A binder for this site on the ABM domain-containing protein from Cuniculiplasma faces a mixed chemical problem. Charged helix side chains, exposed loop backbone and nonpolar groups all border the same site, and any polar group that loses its water needs a new partner. The structures here are computed rather than measured, as is every verdict on whether a swap strengthens, weakens or maintains binding.

Target sequence: MIVVENRIRVSKDFRNEFEERFKNRQSNLKKFNGFVRNYILKPTGTDDEYVVMTLWESRKDFDSWTDSADFKESHSMPMPQGSILDRPVLKIHEVIQEI

Starting binder, an 89-residue miniprotein: GEVVYENYIILKLEGEDFVIFVVFKIVIEKDGDEYKAYIYFEILKGDADYEIYEEDLENVDFEAEAEYTDDDFEDLLEDAEYNAYAFLV

Co-folded model of the target and the binder:
């Protein structure tokens, strides 16, 4: 099982627009083999960092999704100008324990 | 308008037996007193030893994803670059 995280600093003025972008896209993930779960994590303090967190059963399942037309289509809607405050960070980790 | 900037941003995702490159192309045109930025992307996948050279990117059929406009070139370029990196959600 792997965790894919995209860490994105979003301007407070654009939080609603950022959050709305996931309401329709997440329904497409459920149809892919090996999709486990998706979390959209919102900052709770003075930080502006969102985390888009997706769990896959295997790296191969994640790769099949990234190679799909649905992946490309889901990323065809860019954020409004000025909404992204910093260079986003992508991390991929293996899950070694789940309780 | 007149193209005044063109560059590529390449993100490499390495797997065990493969590699994925997410490639962004940023083109900025001057249009009178303002600039327009076009952001394109494509996903290239190959075996673990797959490499990308700039001449290979010239033949890629990119699709336009965003158009930004600003009268300040530096602000426009920064916005385009940050938005490109935010693509991988």
């Amino acid at each position: 099982m792997i965790v894919v995280e995209n860490r994105i600093r979003v301007s407070k003025d654009f939080r609603n627009e950022f959050e709305e972008r996931f309401k329709n896209r997440q329904s497409n993930l459920k149809k892919f083999n090996g999709f486990v779960r998706n979390y959209i994590l919102k900052p709770t303090g003075t930080d502006d960092e969102y985390v888009v967190m997706t769990l896959w059963e295997s790296r191969k399942d994640f790769d099949s999704w990234t190679d799909s037309a649905d992946f490309k289509e889901s990323h065809s809607m860019p954020m409004p100008q000025g909404s992204i405050l910093d260079r986003p960070v992508l991390k991929i980790h293996e899950v070694i324990q789940e309780i | 308008g007149e193209v005044v900037y063109e560059n590529y941003i390449i993100l490499k995702l390495e797997g065990e037996d493969f590699v994925i490159f997410v490639v962004f192309k940023i083109v900025i045109e001057k249009d009178g007193d303002e600039y327009k930025a076009y952001i394109y992307f494509e996903i290239l996948k190959g075996d673990a030893d797959y490499e990308i050279y700039e001449e290979d990117l010239e033949n890629v059929d990119f699709e336009a994803e965003a158009e930004y406009t600003d009268d300040d070139f530096e602000d426009l370029l920064e916005d385009a670059e940050y938005n490109a990196y935010a693509f991988l959600v």

In the starting model, the binder's strands lie against the target from Arg59 to Gln81, its second helix reaches the target loop around Ile84, and its tail meets target Asn6. Each candidate makes swaps in the incumbent, the best binder so far, and is compared with it. Swaps carry forward only when a candidate becomes the incumbent.

Q: What comes of leucine in place of Ile20 and phenylalanine in place of Leu88?

A: Predicted binding is about the same, so the incumbent stays. On the second strand, leucine rests against target Thr66 as isoleucine does. In the tail, phenylalanine adds contact with target Phe71 and Leu90, but binder Val89 loses its backbone hydrogen bond to target His75, perhaps cancelling the gain.

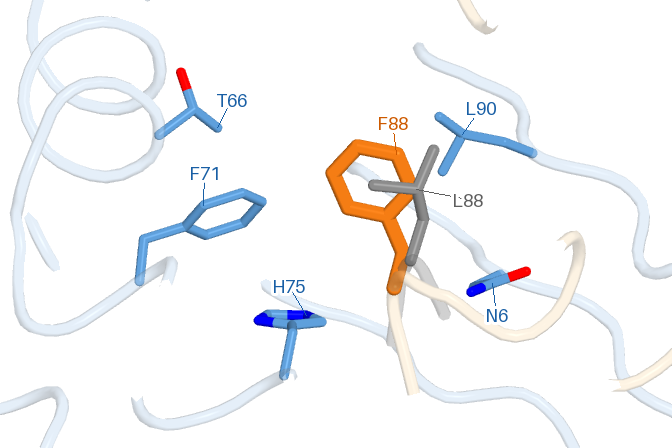
Phenylalanine in place of Leu88, with the old side chain gray, the new one orange, and target residues including Asn6, Phe71 and Leu90 blue. In every panel, a dashed line is a polar contact in that particular model; the discussion ignores those that don't recur across predictions.

Q: How about lysine in place of Leu13 and threonine in place of Tyr82?

A: The calculation disfavors this candidate and cannot place it reliably. In the incumbent's second helix, Tyr82 covers target Ile84 through Arg87, while first-strand Leu13 has no lasting target contact. Polar threonine may suit that loop poorly, or lysine may disturb the binder's fold.

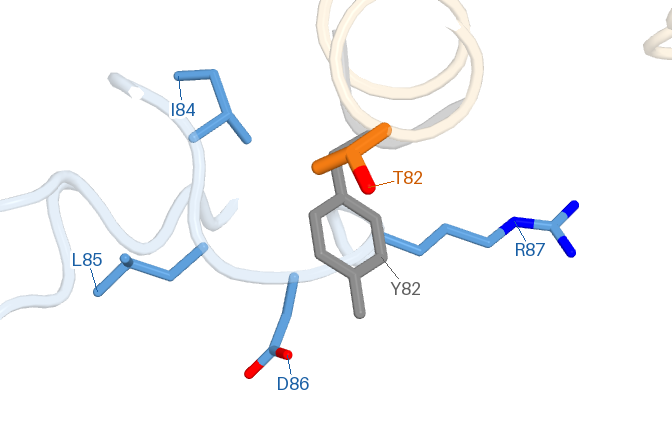
Threonine in place of Tyr82, with target Ile84 through Arg87.

Q: What follows from arginine in place of Lys45, tyrosine in place of Glu65 and phenylalanine in place of Tyr68?

A: The candidate ranks about level and is not kept. Third-strand Arg45 leaves target Asp67 for a salt bridge with Asp63 and a hydrogen bond to Thr66. On the fourth strand, Tyr65 meets target His75 and Phe68 meets target Pro78. Losses elsewhere, including binder Glu14's backbone bond to target Arg59, may offset these contacts.

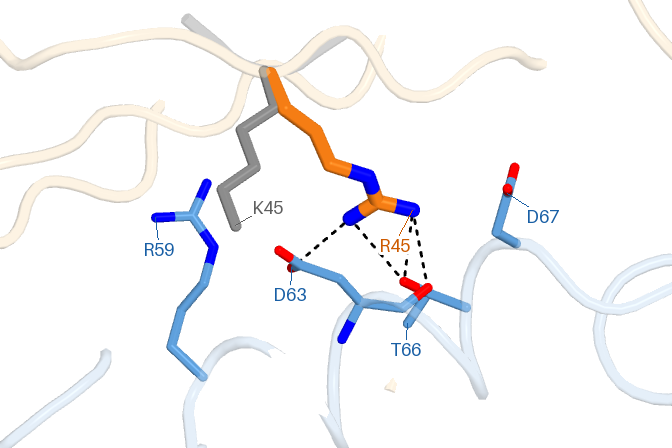
Arginine in place of Lys45 near target Asp63, Thr66 and Asp67, with the old binder overlaid on the new pose.

Q: What happens with glycine in place of Glu65 and leucine in place of Asp79?

A: This is a poorer predicted binder, with no dependable bound arrangement. In the incumbent, Glu65 touches target Ser76, and Asp79, in the second helix, touches target Gln81. Flexible glycine may loosen the strand, or leucine may be a poor neighbor for the glutamine's polar amide.

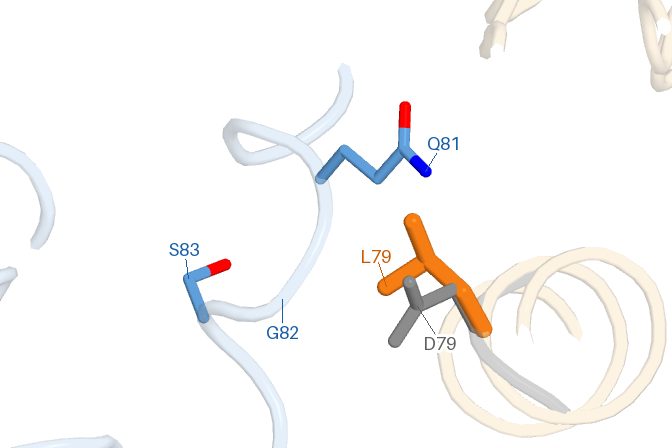
Leucine in place of Asp79, overlaid on the earlier pose beside target Gln81, Gly82 and Ser83.

Q: And leucine in place of Glu65, with proline in place of Asp79?

A: It ranks lower, and its position on the target is uncertain. Proline lacks the backbone amide hydrogen that a helix uses, a plausible cause, although this candidate and the previous one both alter the same two positions and cannot separate them.

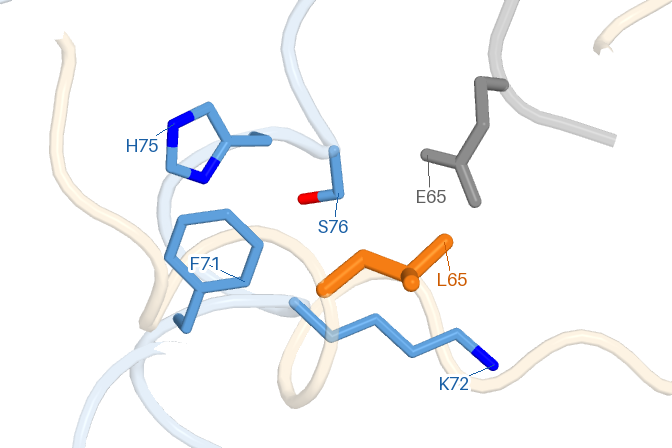
Leucine in place of Glu65, superimposed on the earlier pose near target His75 and Ser76.

Q: What is the effect of aspartate in place of Tyr53, tyrosine in place of Glu65 and phenylalanine in place of Tyr68?

A: The modelled interaction gets much stronger, and this becomes the incumbent. Binder Tyr65 spans target Ser76 and Pro78, and aromatic rings often pair well with proline. Binder Phe68 stays against target Gln81 but lacks the hydroxyl that bonds to target Met79's backbone. Binder Asp53, in a loop, makes no consistent target contact. Yet the same aromatic swaps bring no gain alongside Arg45, so Asp53 may help indirectly, or Arg45 may hinder that earlier combination.

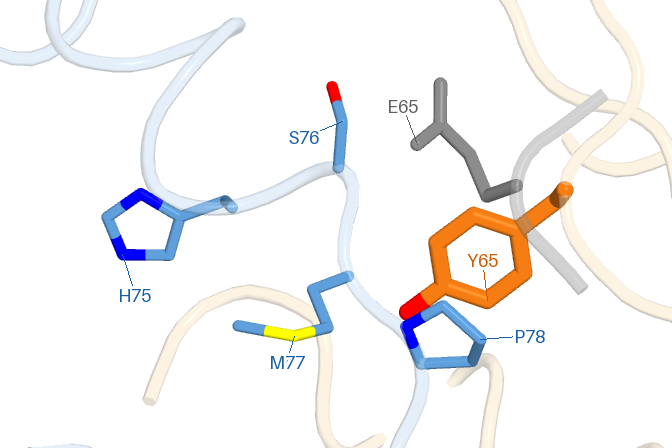
Tyrosine in place of Glu65, beside target His75 through Pro78.

Q: How do asparagine in place of Gly15 and valine in place of Ala86 fare?

A: They are heavily disfavored by the calculation. Val86, in the second helix, reaches target Ile84, while loop residue Asn15 only grazes target Ile92. The binder shifts, losing its Leu13 contact with target Thr66 and its Glu14 bond to target Arg59. One or both positions may need a small residue.

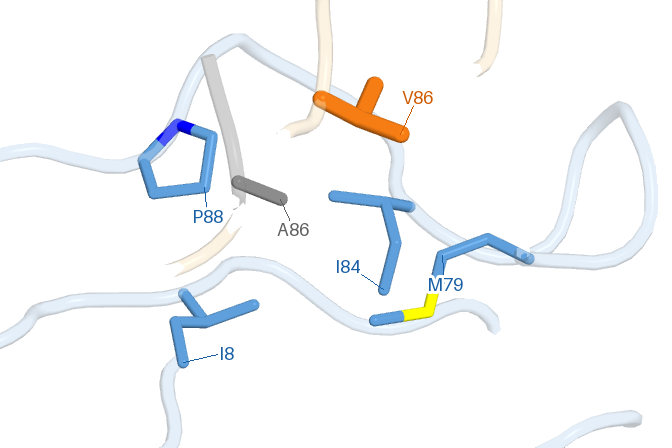
Valine in place of Ala86, with target Ile8, Met79, Ile84 and Pro88.

Q: What about tryptophan in place of Tyr65, threonine in place of Asp70 and serine in place of Leu88?

A: The candidate ranks lower. Tryptophan keeps the contacts with target Ser76 and Pro78, and binder position 70 remains peripheral. Serine's backbone bonds to target His75 instead of Asn6, and binder Val89 trades target Asn6, Ile8 and Phe18 for Phe62 and Leu90. The rearranged tail may be the cost.

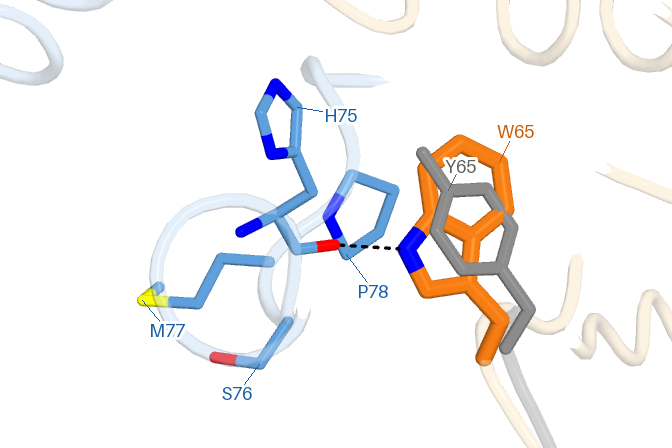
Tryptophan in place of Tyr65, near target His75, Ser76 and Pro78.

Q: Where do isoleucine in place of Glu78 and valine in place of Tyr82 lead?

A: They give a better predicted binder, which takes over as incumbent. Both sit in the second helix, where Ile78 has no regular target partner. Valine retains target Ile84 and Asp86 while releasing Leu85 and Arg87, and binder Ala86 and Val89 gain contact with target Pro88. A compact nonpolar side chain may let the helix settle better, though neither swap is tested alone.

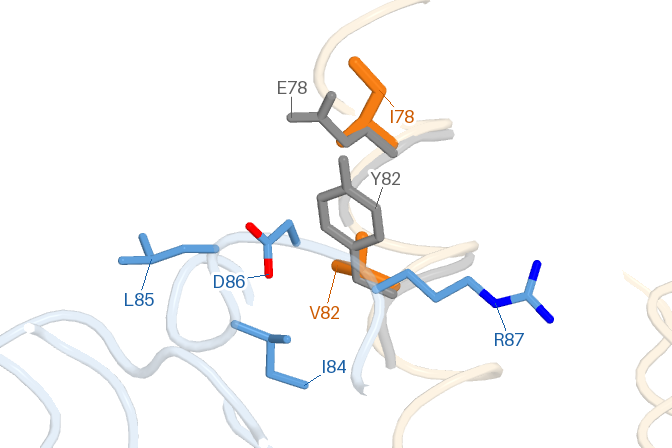
Valine in place of Tyr82 and isoleucine in place of Glu78, with target Ile84 through Arg87.

Q: What do aspartate in place of Glu16 and isoleucine in place of Leu88 do?

A: The modelled interaction weakens. The binder loop at position 16 loses its backbone hydrogen bond to target Asp63. Isoleucine gives up the backbone bond to target Asn6 for one to His75 and meets target Ile8, Phe22 and Val52. It may compete with binder Val89, which loses target Phe18.

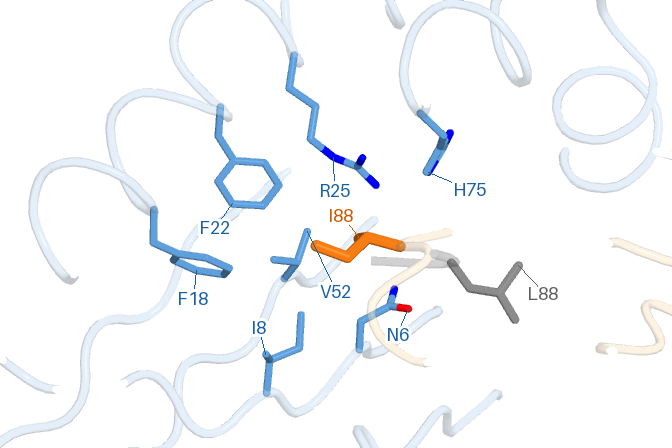
Isoleucine in place of Leu88, among target Asn6, Ile8, Phe22 and Val52.

Q: How does the binder respond to histidine in place of Glu16, tryptophan in place of Phe18 and tyrosine in place of Phe68?

A: It becomes a poorer predicted binder. Histidine adds contact with target Lys60, tryptophan preserves the loop's contacts with target Asp63 and Asp67, and tyrosine restores the hydrogen bond to target Met79's backbone. These contacts do not explain the decline.

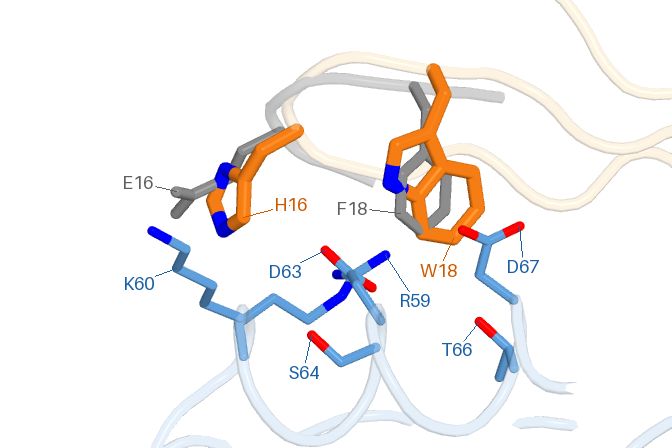
Tryptophan in place of binder Phe18 and histidine in place of Glu16, near target Lys60, Asp63 and Asp67.

Q: What results from threonine in place of Tyr65 and tyrosine in place of Phe68?

A: This pair ranks far lower. Threonine scarcely reaches target Ser76 and Pro78, and binder Val89 loses target Ile8 and Phe18, although Tyr68 again bonds to target Met79. Losing the ring at position 65 is a plausible cause, but Tyr68 appears in the previous candidate too and may contribute.

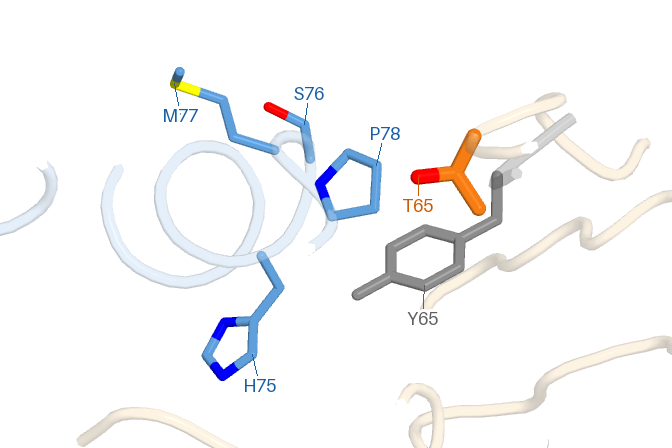
Threonine in place of Tyr65, alongside target His75 through Pro78.

Q: What of lysine in place of Phe87 and asparagine in place of Val89?

A: The calculation strongly disfavors them and finds no trustworthy placement. In the incumbent, Phe87 lies against target His75, and Val89 nestles among target Ile8, Phe18, Met79 and Pro88. Charged or polar replacements would probably shed water there with little compensation.

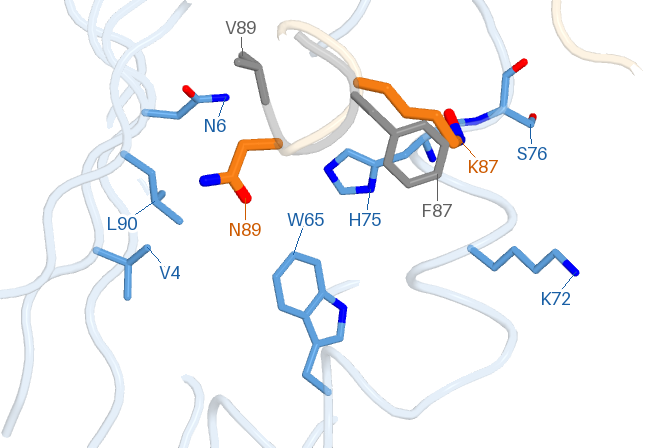
Asparagine in place of Val89 and lysine in place of Phe87, with target Asn6, Lys72 and His75.

Q: How do threonine in place of Asp70 and isoleucine in place of Val82 compare?

A: The candidate ranks below the incumbent. Threonine, like aspartate, only brushes target Gln81, and isoleucine touches target Ile84 and Asp86 just as valine does. Such similar contacts leave the result unexplained.

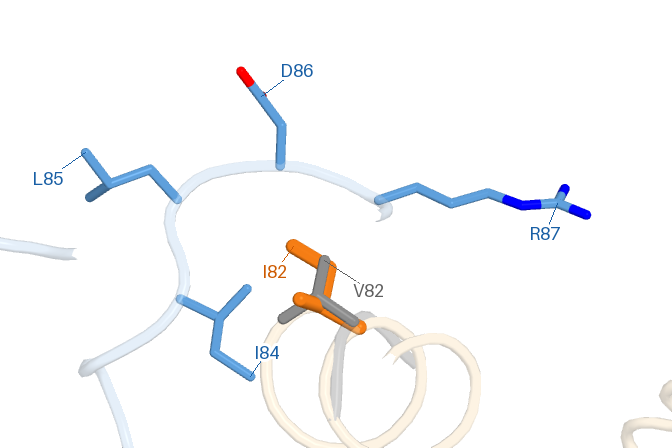
Isoleucine in place of Val82, next to target Ile84 and Asp86.

Q: What happens with lysine in place of Ile20 and arginine in place of Lys45?

A: The calculation favors this candidate, making it the incumbent. Where isoleucine simply rests against target Thr66 and Asp67, lysine hydrogen-bonds to their backbone and forms a salt bridge with Asp67. Arginine, on the third strand, maintains position 45's salt bridge to the same aspartate. Matching this acidic spot with more positive charge probably helps, though the swaps share the credit.

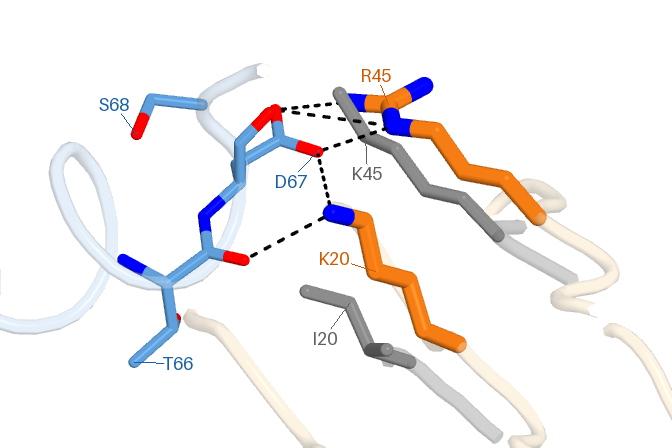
Lysine in place of Ile20 and arginine in place of Lys45, by target Thr66, Asp67 and Ser68.

Q: What comes of tyrosine in place of Ile43 and tryptophan in place of Ala86?

A: The modelled interaction gets much weaker. Third-strand Tyr43 keeps the contact with target Lys72, while tryptophan reaches target Phe18, Phe22, Pro78, Met79 and Ile84. However, binder Lys20 loses its bond to target Asp67's backbone, and binder Phe41 leaves target Lys72. The bulky ring may gain local contact at the expense of the overall fit.

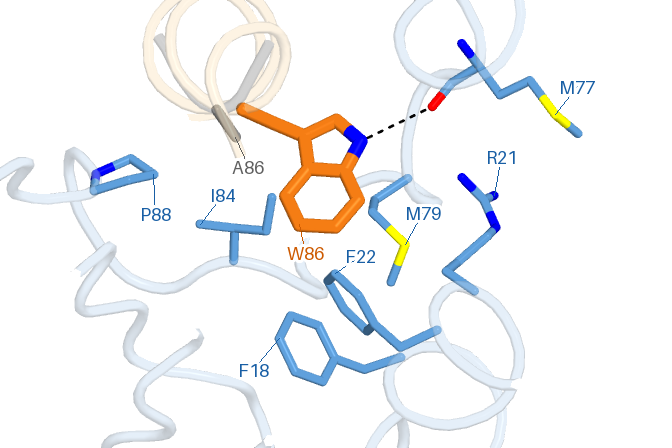
Tryptophan in place of Ala86, among target Phe18, Phe22, Met79 and Ile84.

Q: How about tryptophan in place of Thr69 and isoleucine in place of Val89?

A: The result is a poorer predicted binder. Fourth-strand position 69 bonds to target Gln81 through its backbone either way, so tryptophan adds no evident contact. Isoleucine keeps most of valine's partners but exchanges target Phe18 for Phe22. That may be a less suitable fit, though the contacts offer little evidence.

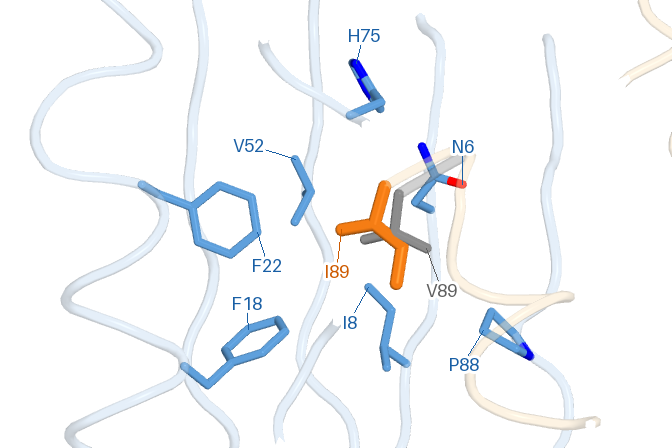
Isoleucine in place of Val89, with target Ile8, Phe18, Phe22 and Pro88.

Q: And methionine in place of Asn83, with asparagine in place of Val89?

A: This candidate ranks much lower. In the second helix, methionine touches target Pro78 and Met79 but cannot donate asparagine's hydrogen bond to the latter's backbone. Binder Asn89 keeps target Ile8 and the backbone bond to target Arg25, yet loses target Asn6, Phe18 and Pro88. Either chemical mismatch could account for the drop.

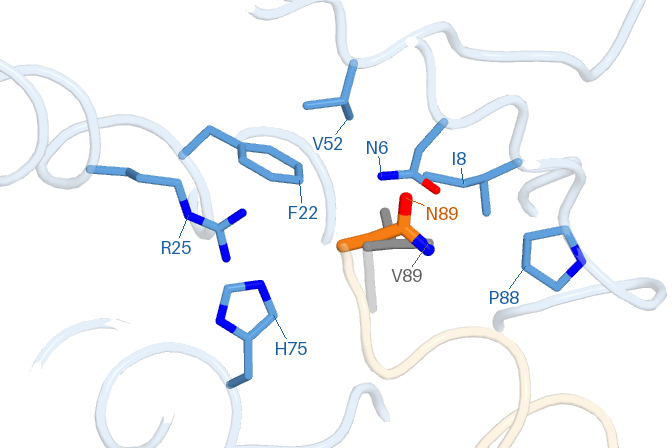
Asparagine in place of Val89, near target Asn6, Ile8, Arg25 and Pro88.

Q: What follows from aspartate in place of Glu42 and arginine in place of Ala66?

A: The pair is strongly disfavored by the calculation. On the third strand, aspartate keeps the charge but loses the salt bridge to target Lys72, probably because it is one carbon shorter. Fourth-strand Arg66 meets target Pro78, as alanine does, with no acidic target partner. Binder Lys20 also loses its bond to target Asp67's backbone.

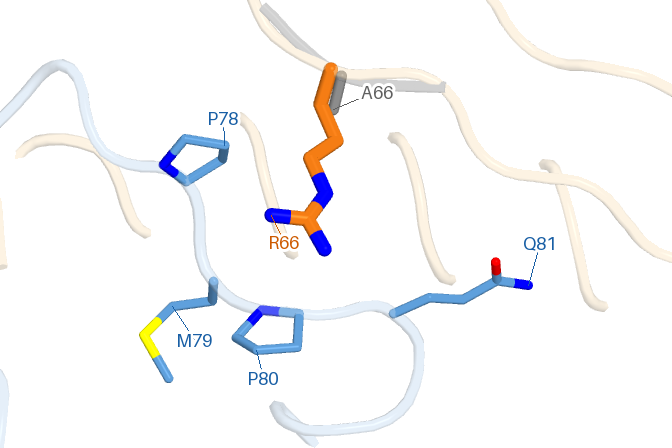
Arginine in place of Ala66, beside target Pro78 through Gln81.

The best design overall is the candidate that introduces Lys20 and Arg45, carrying Asp53, Tyr65, Phe68, Ile78 and Val82 from earlier incumbents. It ranks far above the start, and its interface is predicted with confidence.

Final sequence: GEVVYENYIILKLEGEDFVKFVVFKIVIEKDGDEYKAYIYFEILRGDADYEIDEEDLENVDFEAYAEFTDDDFEDLLIDAEVNAYAFLV

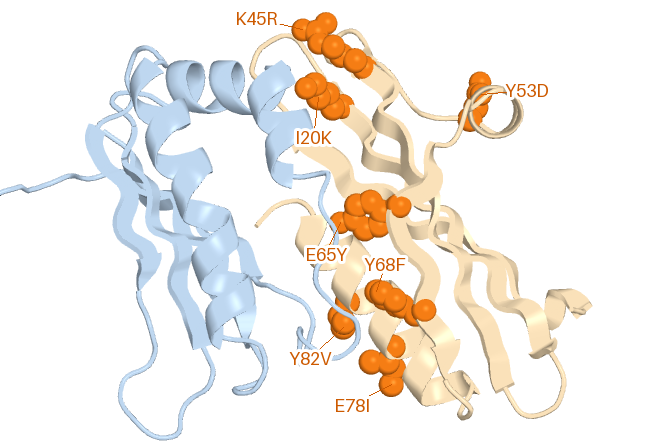
The final complex, with the target pale blue, the binder pale orange and side chains that differ from the start as orange spheres.

Q: What does this target want from a binder?

A: Since every candidate combines swaps, preferences at single positions are inferences. Along the target's helices, the predictions favor complementary charges with enough reach: binder Lys20 and Arg45 for target Asp67, and binder Glu42 and Glu63 for target Lys72. Along its loops, they favor binder tyrosine at 65 against target Pro78, a small neighbor at 66, phenylalanine at 68 beside target Gln81, a hydrogen-bond donor at 83 for target Met79's backbone, and compact valine at 82 against target Ile84.

At the binder's end, the predictions favor small Ala86, aromatic Phe87 against target His75, Leu88 with its backbone bonded to target Asn6, and nonpolar Val89 among target Ile8, Phe18 and Pro88. They disfavor candidates that enlarge binder position 86, make 89 polar, shorten Glu42 or replace Asp79 with a nonpolar residue. Added contacts alone are a poor guide, especially when they come with losses elsewhere in the interface.